Scientist: What surface does this 82-residue minibinder cover on its target, a MerR family transcriptional regulator from Shewanella?

The target is: MNMKAFSTLAGLSSYTLRYYEKVGLLNNIQRNSSGHRVYTAKDLEWINFVKRLKDTGMALTKIQQYAQLRTLGPGTVLDRQQLLECHKDQLQAHIELQKNHLLALENKISLYKANKVS

The starting binder is: GPVSAQEAADLLRAAMKEHGLPKADEYEDEALRNAEEFTFEEVEADIDDGPDGIPMIWLPSLEDGFFAAAARDGSKVHVDAQ

Predicted structure:
Amino acid sequence: MNMKAFSTLAGLSSYTLRYYEKVGLLNNIQRNSSGHRVYTAKDLEWINFVKRLKDTGMALTKIQQYAQLRTLGPGTVLDRQQLLECHKDQLQAHIELQKNHLLALENKISLYKANKVS
Amino acid sequence: GPVSAQEAADLLRAAMKEHGLPKADEYEDEALRNAEEFTFEEVEADIDDGPDGIPMIWLPSLEDGFFAAAARDGSKVHVDAQ
Repeated sequence: MNMKAFSTLAGLSSYTLRYYEKVGLLNNIQRNSSGHRVYTAKDLEWINFVKRLKDTGMALTKIQQYAQLRTLGPGTVLDRQQLLECHKDQLQAHIELQKNHLLALENKISLYKANKVS
Repeated sequence: GPVSAQEAADLLRAAMKEHGLPKADEYEDEALRNAEEFTFEEVEADIDDGPDGIPMIWLPSLEDGFFAAAARDGSKVHVDAQ
């Protein structure tokens, strides 16, 4: 698919897609005989995965490491798994912290409802 | 050409204000913080931009995960917010 179609499906502008190419988040994009980019369904699956890593708070440098390992092929599968396991552990810790913040907020709201705030 | 952190911050703030985003000043501060980790540059148009493509300054890697691009003179702006 061309860049306009891929941009629509991925929900990312052409500027963002070009930036992702420059920084190594989006690699090995093919070009046709006219020099225009040609994207595949695999590129779309990949970019949606990158978006999830960003949305869950993975640092850009770690996403870049993952992307680089992916381009190296099957020999890096365990290294890629380790990066994702580390990210999972950090995400779990963040979720637990946010649960505690929510509890504290709920307790504060309860004090307002009971007119115990000065 | 090269783009200073302050020029990038000013462009980002103006872009966010034009798009009606209420945090325009906070995005300016974010661009200045990002300048410690990133080099801002004007990026030439490419074949996929079509005949109306112009050079744009890329304003990437903001804490909220959005992307902005702006012409240096402010004539064209794009914001790709999450």

Colleague: It covers a helix bearing the target's Y15, T16, R18, Y19 and K22, and a loop bearing H36 and R37. The binder's strand residues M56, W58, P60, F67 and A69 lie against the tyrosines, while its loop aspartates D46, D48 and D49 pair with the arginines. The structures and binding effects, however plausible, are all computed rather than measured.

Scientist: Is the binder substitution K76->V an upgrade over the starting design, our incumbent?

Colleague: No, it's a predicted downgrade. The loop lysine only grazes the target's Y15, yet the valine mutant cannot be placed reliably. So slight a contact hardly explains the loss.

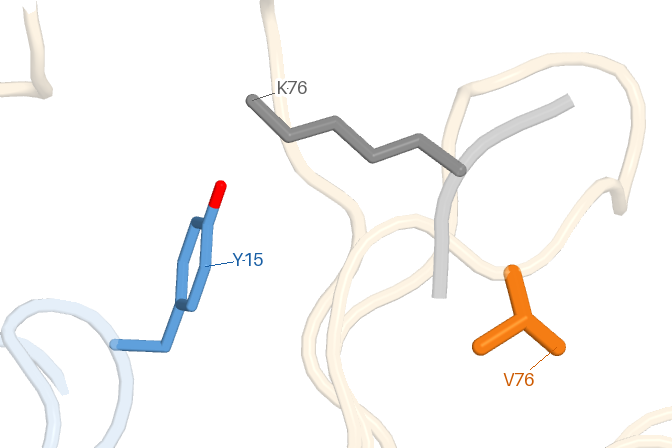
K76->V overlaid on the earlier pose near target Y15, with the old side chain gray, the new one orange and the target's residues blue. Each close-up shows one of several predicted models, with close polar atoms joined by dashes; the text goes by what most predictions agree on, which may be fewer bonds.

Scientist: Assess whether F38->R/E44->Q damages binding.

Colleague: It does; predicted binding suffers. In the binder's loops, F38 rests on target L60 and E44's backbone hydrogen-bonds to target R18. The mutant's position is uncertain. Added positive charge may suit this basic surface poorly, but neither substitution is isolated.

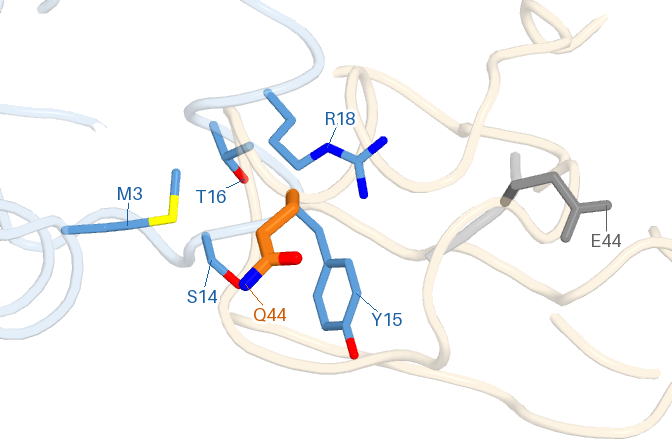
E44->Q overlaid on the earlier pose near target Y15, T16 and R18.

Scientist: Does D46->A weaken or strengthen the grip?

Colleague: It weakens the modelled grip. From its loop, D46 forms salt bridges with target R18 and R37. Alanine can form neither, which probably explains why no dependable bound arrangement emerges.

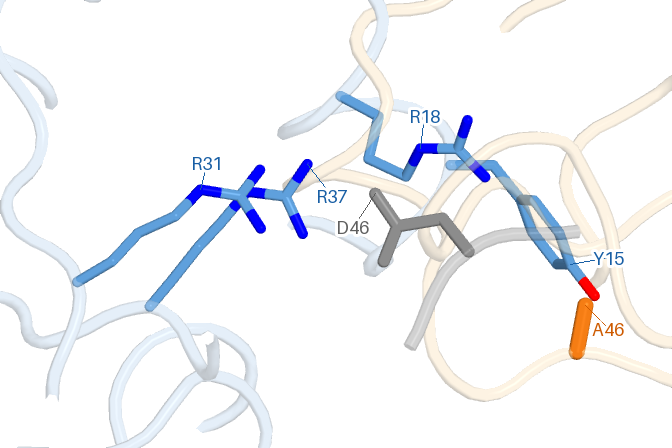
D46->A overlaid on the earlier pose near target R18 and R37.

Scientist: Is binding lower or higher after W58->D?

Colleague: Lower, by prediction. This second-strand tryptophan spreads across target R18, Y19 and K22, and the mutant has no clear placement. Aspartate's charge apparently cannot replace a broad ring, even beside basic residues.

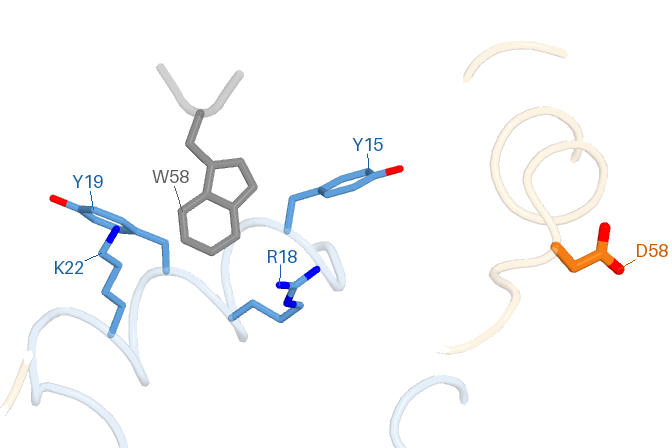
W58->D overlaid on the earlier pose near target R18, Y19 and K22.

Scientist: So if I introduce F38->M, does binding go down?

Colleague: Yes, it's expected to drop. Methionine is still hydrophobic, but the complex becomes uncertain. With arginine also appearing in a weaker mutant, phenylalanine's flat ring may fit target L60 better.

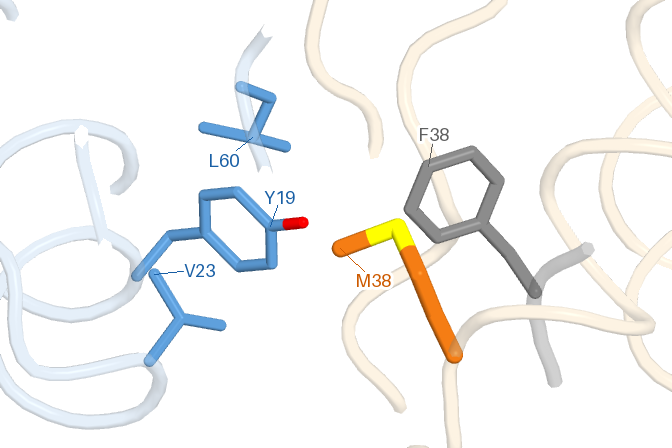
F38->M with target Y19, V23 and L60.

Scientist: Is E18->R/P60->S an upgrade?

Colleague: Yes, a large predicted upgrade, and it becomes the incumbent. Binder position 18, in the first helix, has no lasting target contact before or after. On the second strand, serine meets target Y19 as proline does. Elsewhere, binder L62 gains contact with target L60 and H78 hydrogen-bonds to target T16, while A69 leaves target Y15. Removing proline may let the strand resettle, but the credit cannot be divided.

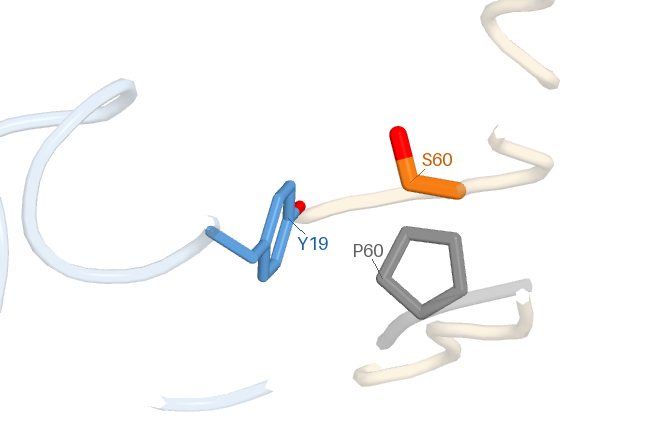
P60->S with target Y19.

Scientist: Assess whether G53->N/H78->D damages binding.

Colleague: It does; predicted binding suffers badly. Loop residue G53 has no persistent contact, but H78, on the fourth strand, hydrogen-bonds to target S13 and T16 and leans on Y15. The mutant cannot be positioned with confidence. Losing histidine's contacts or glycine's flexibility could be responsible.

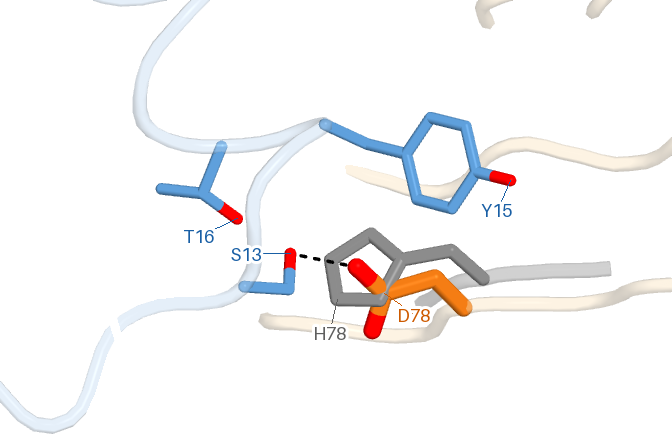
H78->D with target S13, Y15 and T16.

Scientist: Does H78->N alone weaken or strengthen the grip?

Colleague: It greatly weakens the modelled grip, leaving no trustworthy placement. Asparagine can hydrogen-bond, but in this background its smaller amide apparently cannot stand in for the histidine ring.

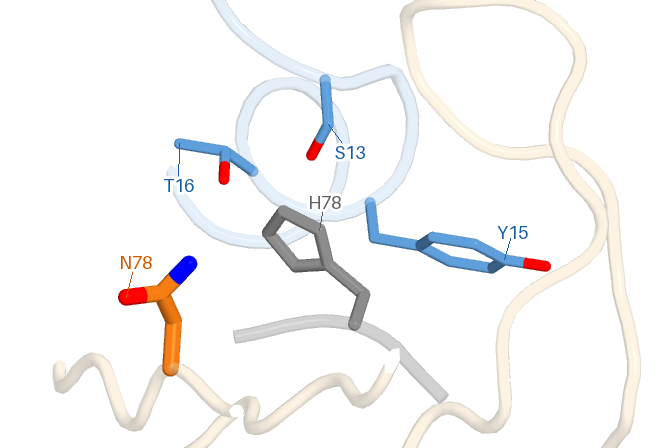
H78->N overlaid on the earlier pose near target S13, Y15 and T16.

Scientist: Is binding lower or higher after A70->V/H78->N?

Colleague: Higher, by prediction, and both substitutions join the incumbent. N78 keeps only the hydrogen bond to target S13, but binder A69 regains target Y15, and D80 settles against target T16 and forms a salt bridge with K54. Since H78->N alone loses, A70->V makes the difference here. Neither alanine nor valine holds a target contact at that third-strand position, so valine's preference for strands may help by steadying the sheet.

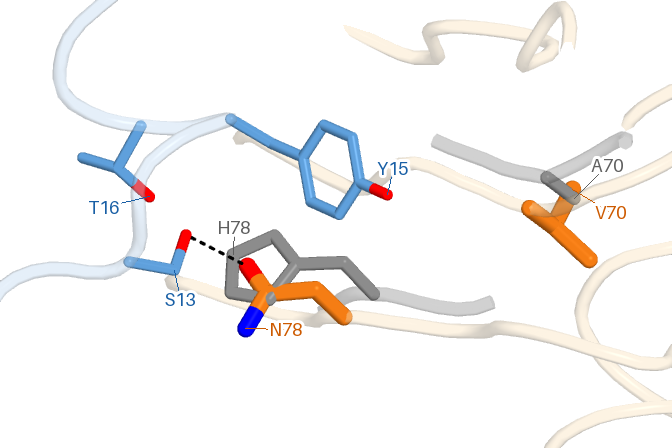
A70->V/H78->N with target S13, Y15 and T16.

Scientist: So if I introduce A69->W, does binding go down?

Colleague: Yes, computed binding drops sharply. Both side chains reach target Y15 from the third strand, so the contacts don't explain it. Tryptophan may be too bulky there.

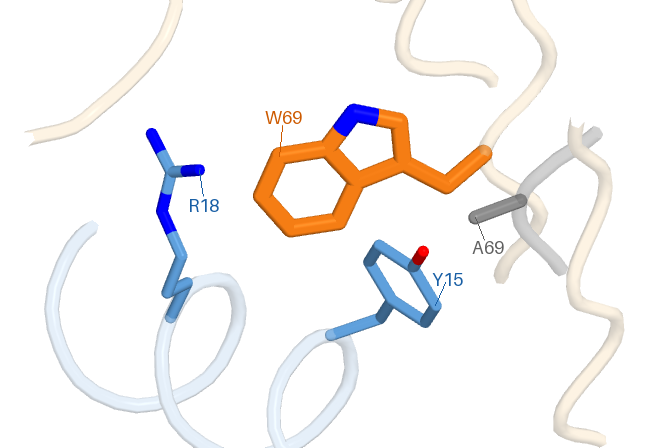
A69->W with target Y15 and R18.

Scientist: Is L62->A/D80->Y an upgrade over the incumbent?

Colleague: No, it's a predicted downgrade. Loop residue L62 nestles against target V23 and L60, whereas alanine only skims that area. On the fourth strand, Y80 contacts target L12, T16, Y20 and K54 and hydrogen-bonds to Y20, but gives up aspartate's hydrogen bond to T16 and salt bridge to K54. The wider contact seemingly fails to repay the combined losses.

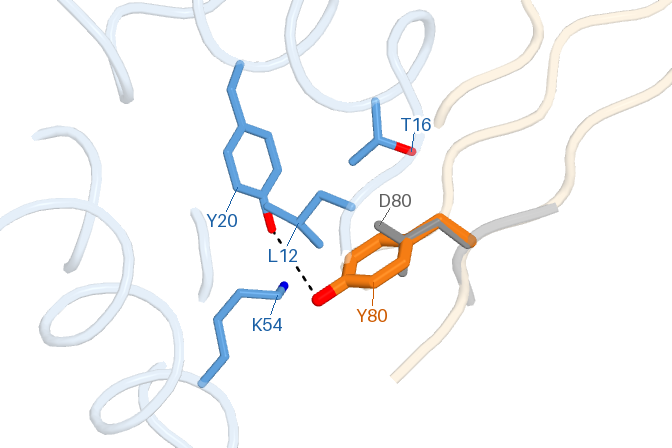
D80->Y with target L12, T16, Y20 and K54.

Scientist: Assess whether W58->Y/E63->D damages binding.

Colleague: It does; modelled binding suffers. Y58 keeps target Y19 but trades R18 and K22 for Y15. Loop position 63 brushes target L60 instead of T61. Binder F66 gains target Y15, T16 and Y19, while I47, D48 and L62 lose packing against target G35, H36 and L60 respectively. That suggests a shifted interface with looser loops.

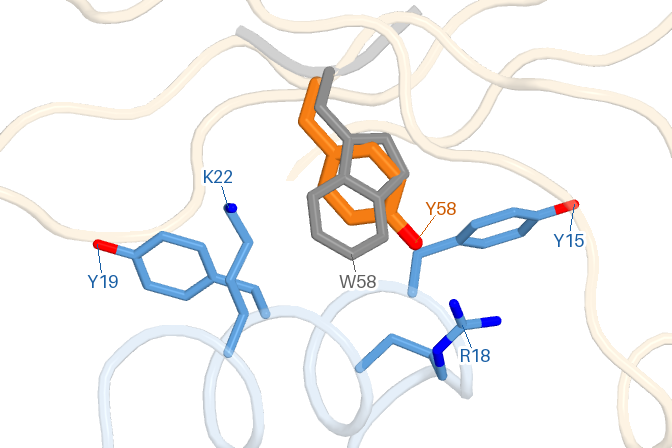
W58->Y with target Y15, R18, Y19 and K22.

Scientist: Does I47->V weaken or strengthen the grip?

Colleague: Neither, the predicted grip is essentially unchanged, and the incumbent keeps isoleucine. This loop residue touches target G35 and H36, while the shorter valine retains only H36, so the G35 contact looks dispensable.

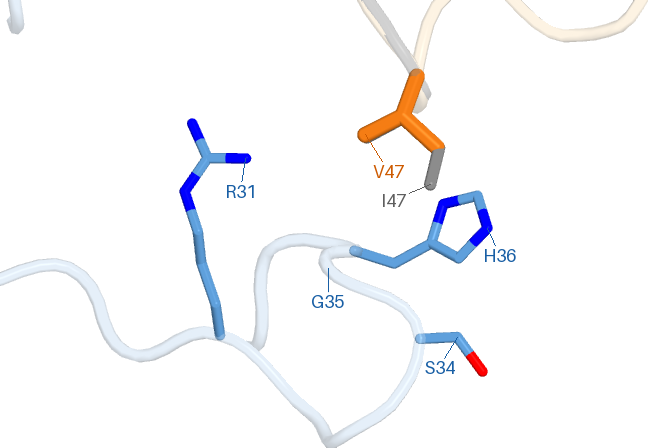
I47->V with target G35 and H36.

Scientist: Is binding lower or higher after E41->P/S60->T?

Colleague: Much lower, by prediction. E41, on the first strand, forms a salt bridge with target K22, and S60 meets target Y19. The mutant finds no convincing arrangement. Proline removes the charge and may distort the strand, though threonine's extra methyl could also contribute.

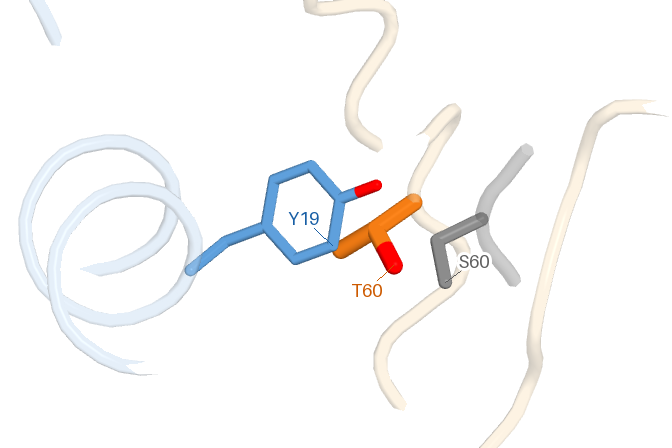
S60->T overlaid on the earlier pose near target Y19.

Scientist: So if I introduce L62->R, does binding go down?

Colleague: Yes, it's expected to drop. Leucine's fit against target V23 and L60 gives way to glancing contact with L60 and T61. Binder S61 and D64 gain backbone hydrogen bonds to target Y19 and K54 respectively, and W58 reaches target Y15, but F67 loses target Y15, T16 and Y19. A charged residue at this hydrophobic patch probably unsettles the neighboring packing.

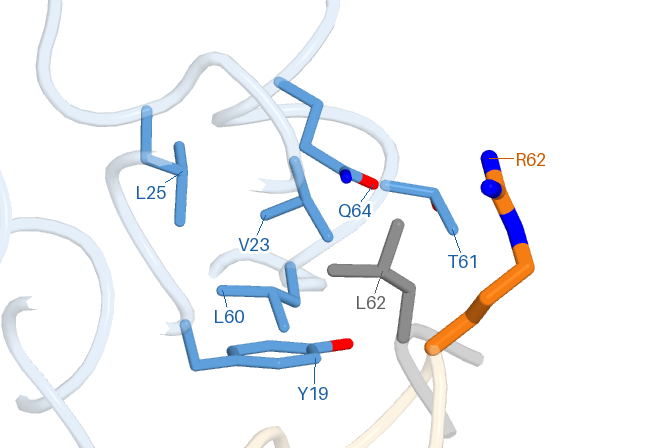
L62->R with target V23, L60 and T61.

Scientist: Is E30->F an upgrade?

Colleague: Yes, it's a predicted upgrade and the new incumbent. Neither side chain on the binder's second helix makes sustained target contact, so the interface offers no explanation. An effect on the binder's own fold is possible.

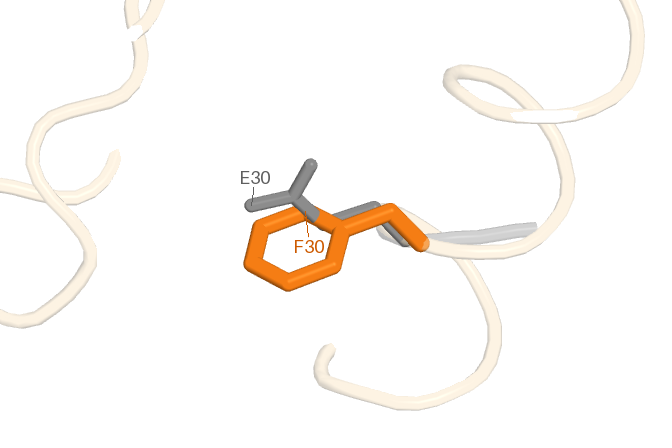
E30->F, with no target residue close enough to draw.

Scientist: Assess whether N78->R damages binding.

Colleague: It does; computed binding suffers. Arginine lies against target S13 and Y15, and binder L62 gains a backbone hydrogen bond to target Y19, but asparagine's hydrogen bond to target S13 disappears. That bond, which histidine also makes, may matter more than extra reach.

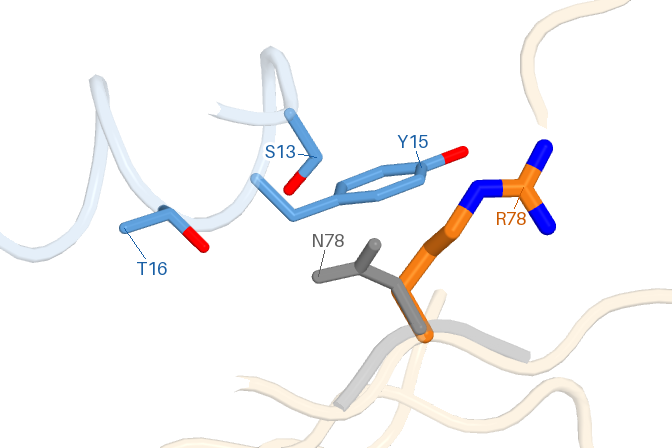
N78->R with target S13, Y15 and T16.

Scientist: Does G65->A weaken or strengthen the grip?

Colleague: It severely weakens the modelled grip. This third-strand glycine only just reaches target L60, yet alanine leaves the binder's placement in doubt. Perhaps there is no room for a methyl, or the backbone needs a shape that favors glycine.

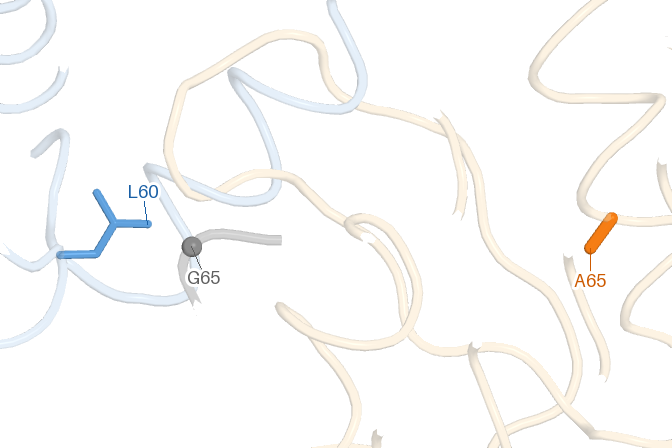
G65->A overlaid on the earlier pose near target L60.

Scientist: Is binding lower or higher after I47->T/F67->W?

Colleague: Far lower, by prediction. T47 preserves contact with target G35 and H36. On the third strand, W67 keeps target T16 and Y19 and adds a hydrogen bond to T16, but loses Y15. Binder N78 picks up that tyrosine, while D80 loses its salt bridge to target K54. The larger ring may displace its neighbors, although threonine's effect isn't isolated.

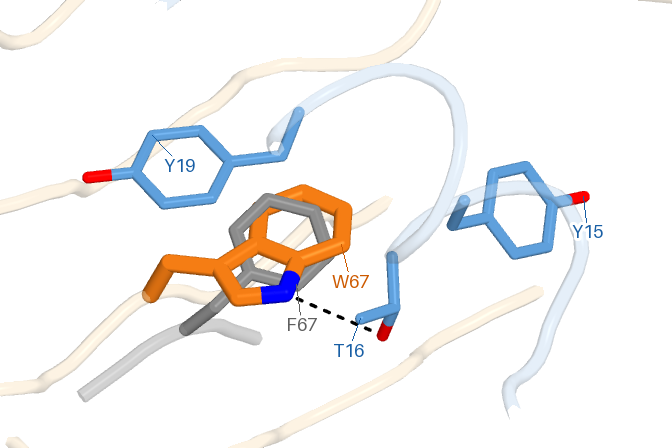
F67->W with target Y15, T16 and Y19.

Scientist: Which design is best overall?

Colleague: The one carrying E18->R/E30->F/P60->S/A70->V/H78->N. It is predicted to bind far better than the start, and its interface is modelled with confidence.

Its sequence is: GPVSAQEAADLLRAAMKRHGLPKADEYEDFALRNAEEFTFEEVEADIDDGPDGIPMIWLSSLEDGFFAAVARDGSKVNVDAQ

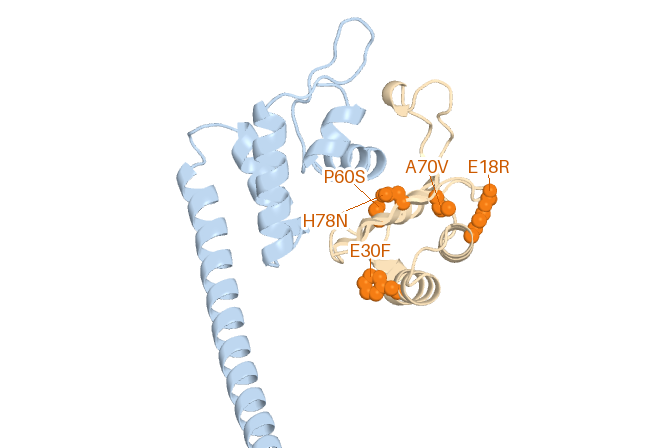
The final complex, with the target pale blue, the binder pale orange and the side chains that differ from the start as orange spheres.

Scientist: What does this target want from a binder?

Colleague: The predictions favor an aromatic center with acidic edges. Binder W58 and F67, helped by M56, cover target Y15 and Y19, with small side chains at binder positions 60 and 69. Binder D46, D48 and D49 engage the target's R18 and R37, while E41 and D80 pair with target K22 and K54. Leucine at binder position 62 suits the target's V23 and L60, and position 78 does best with a hydrogen-bond partner for target S13, asparagine being favored only alongside V70. Away from the interface, binder V70 and F30 appear to help indirectly.

The predictions also favor keeping binder F38, G65 and K76, and avoiding lost salt bridges, a smaller residue at 58, bulk at 69 and arginine at 62 or 78. New contacts often fail to make up for the ones they displace.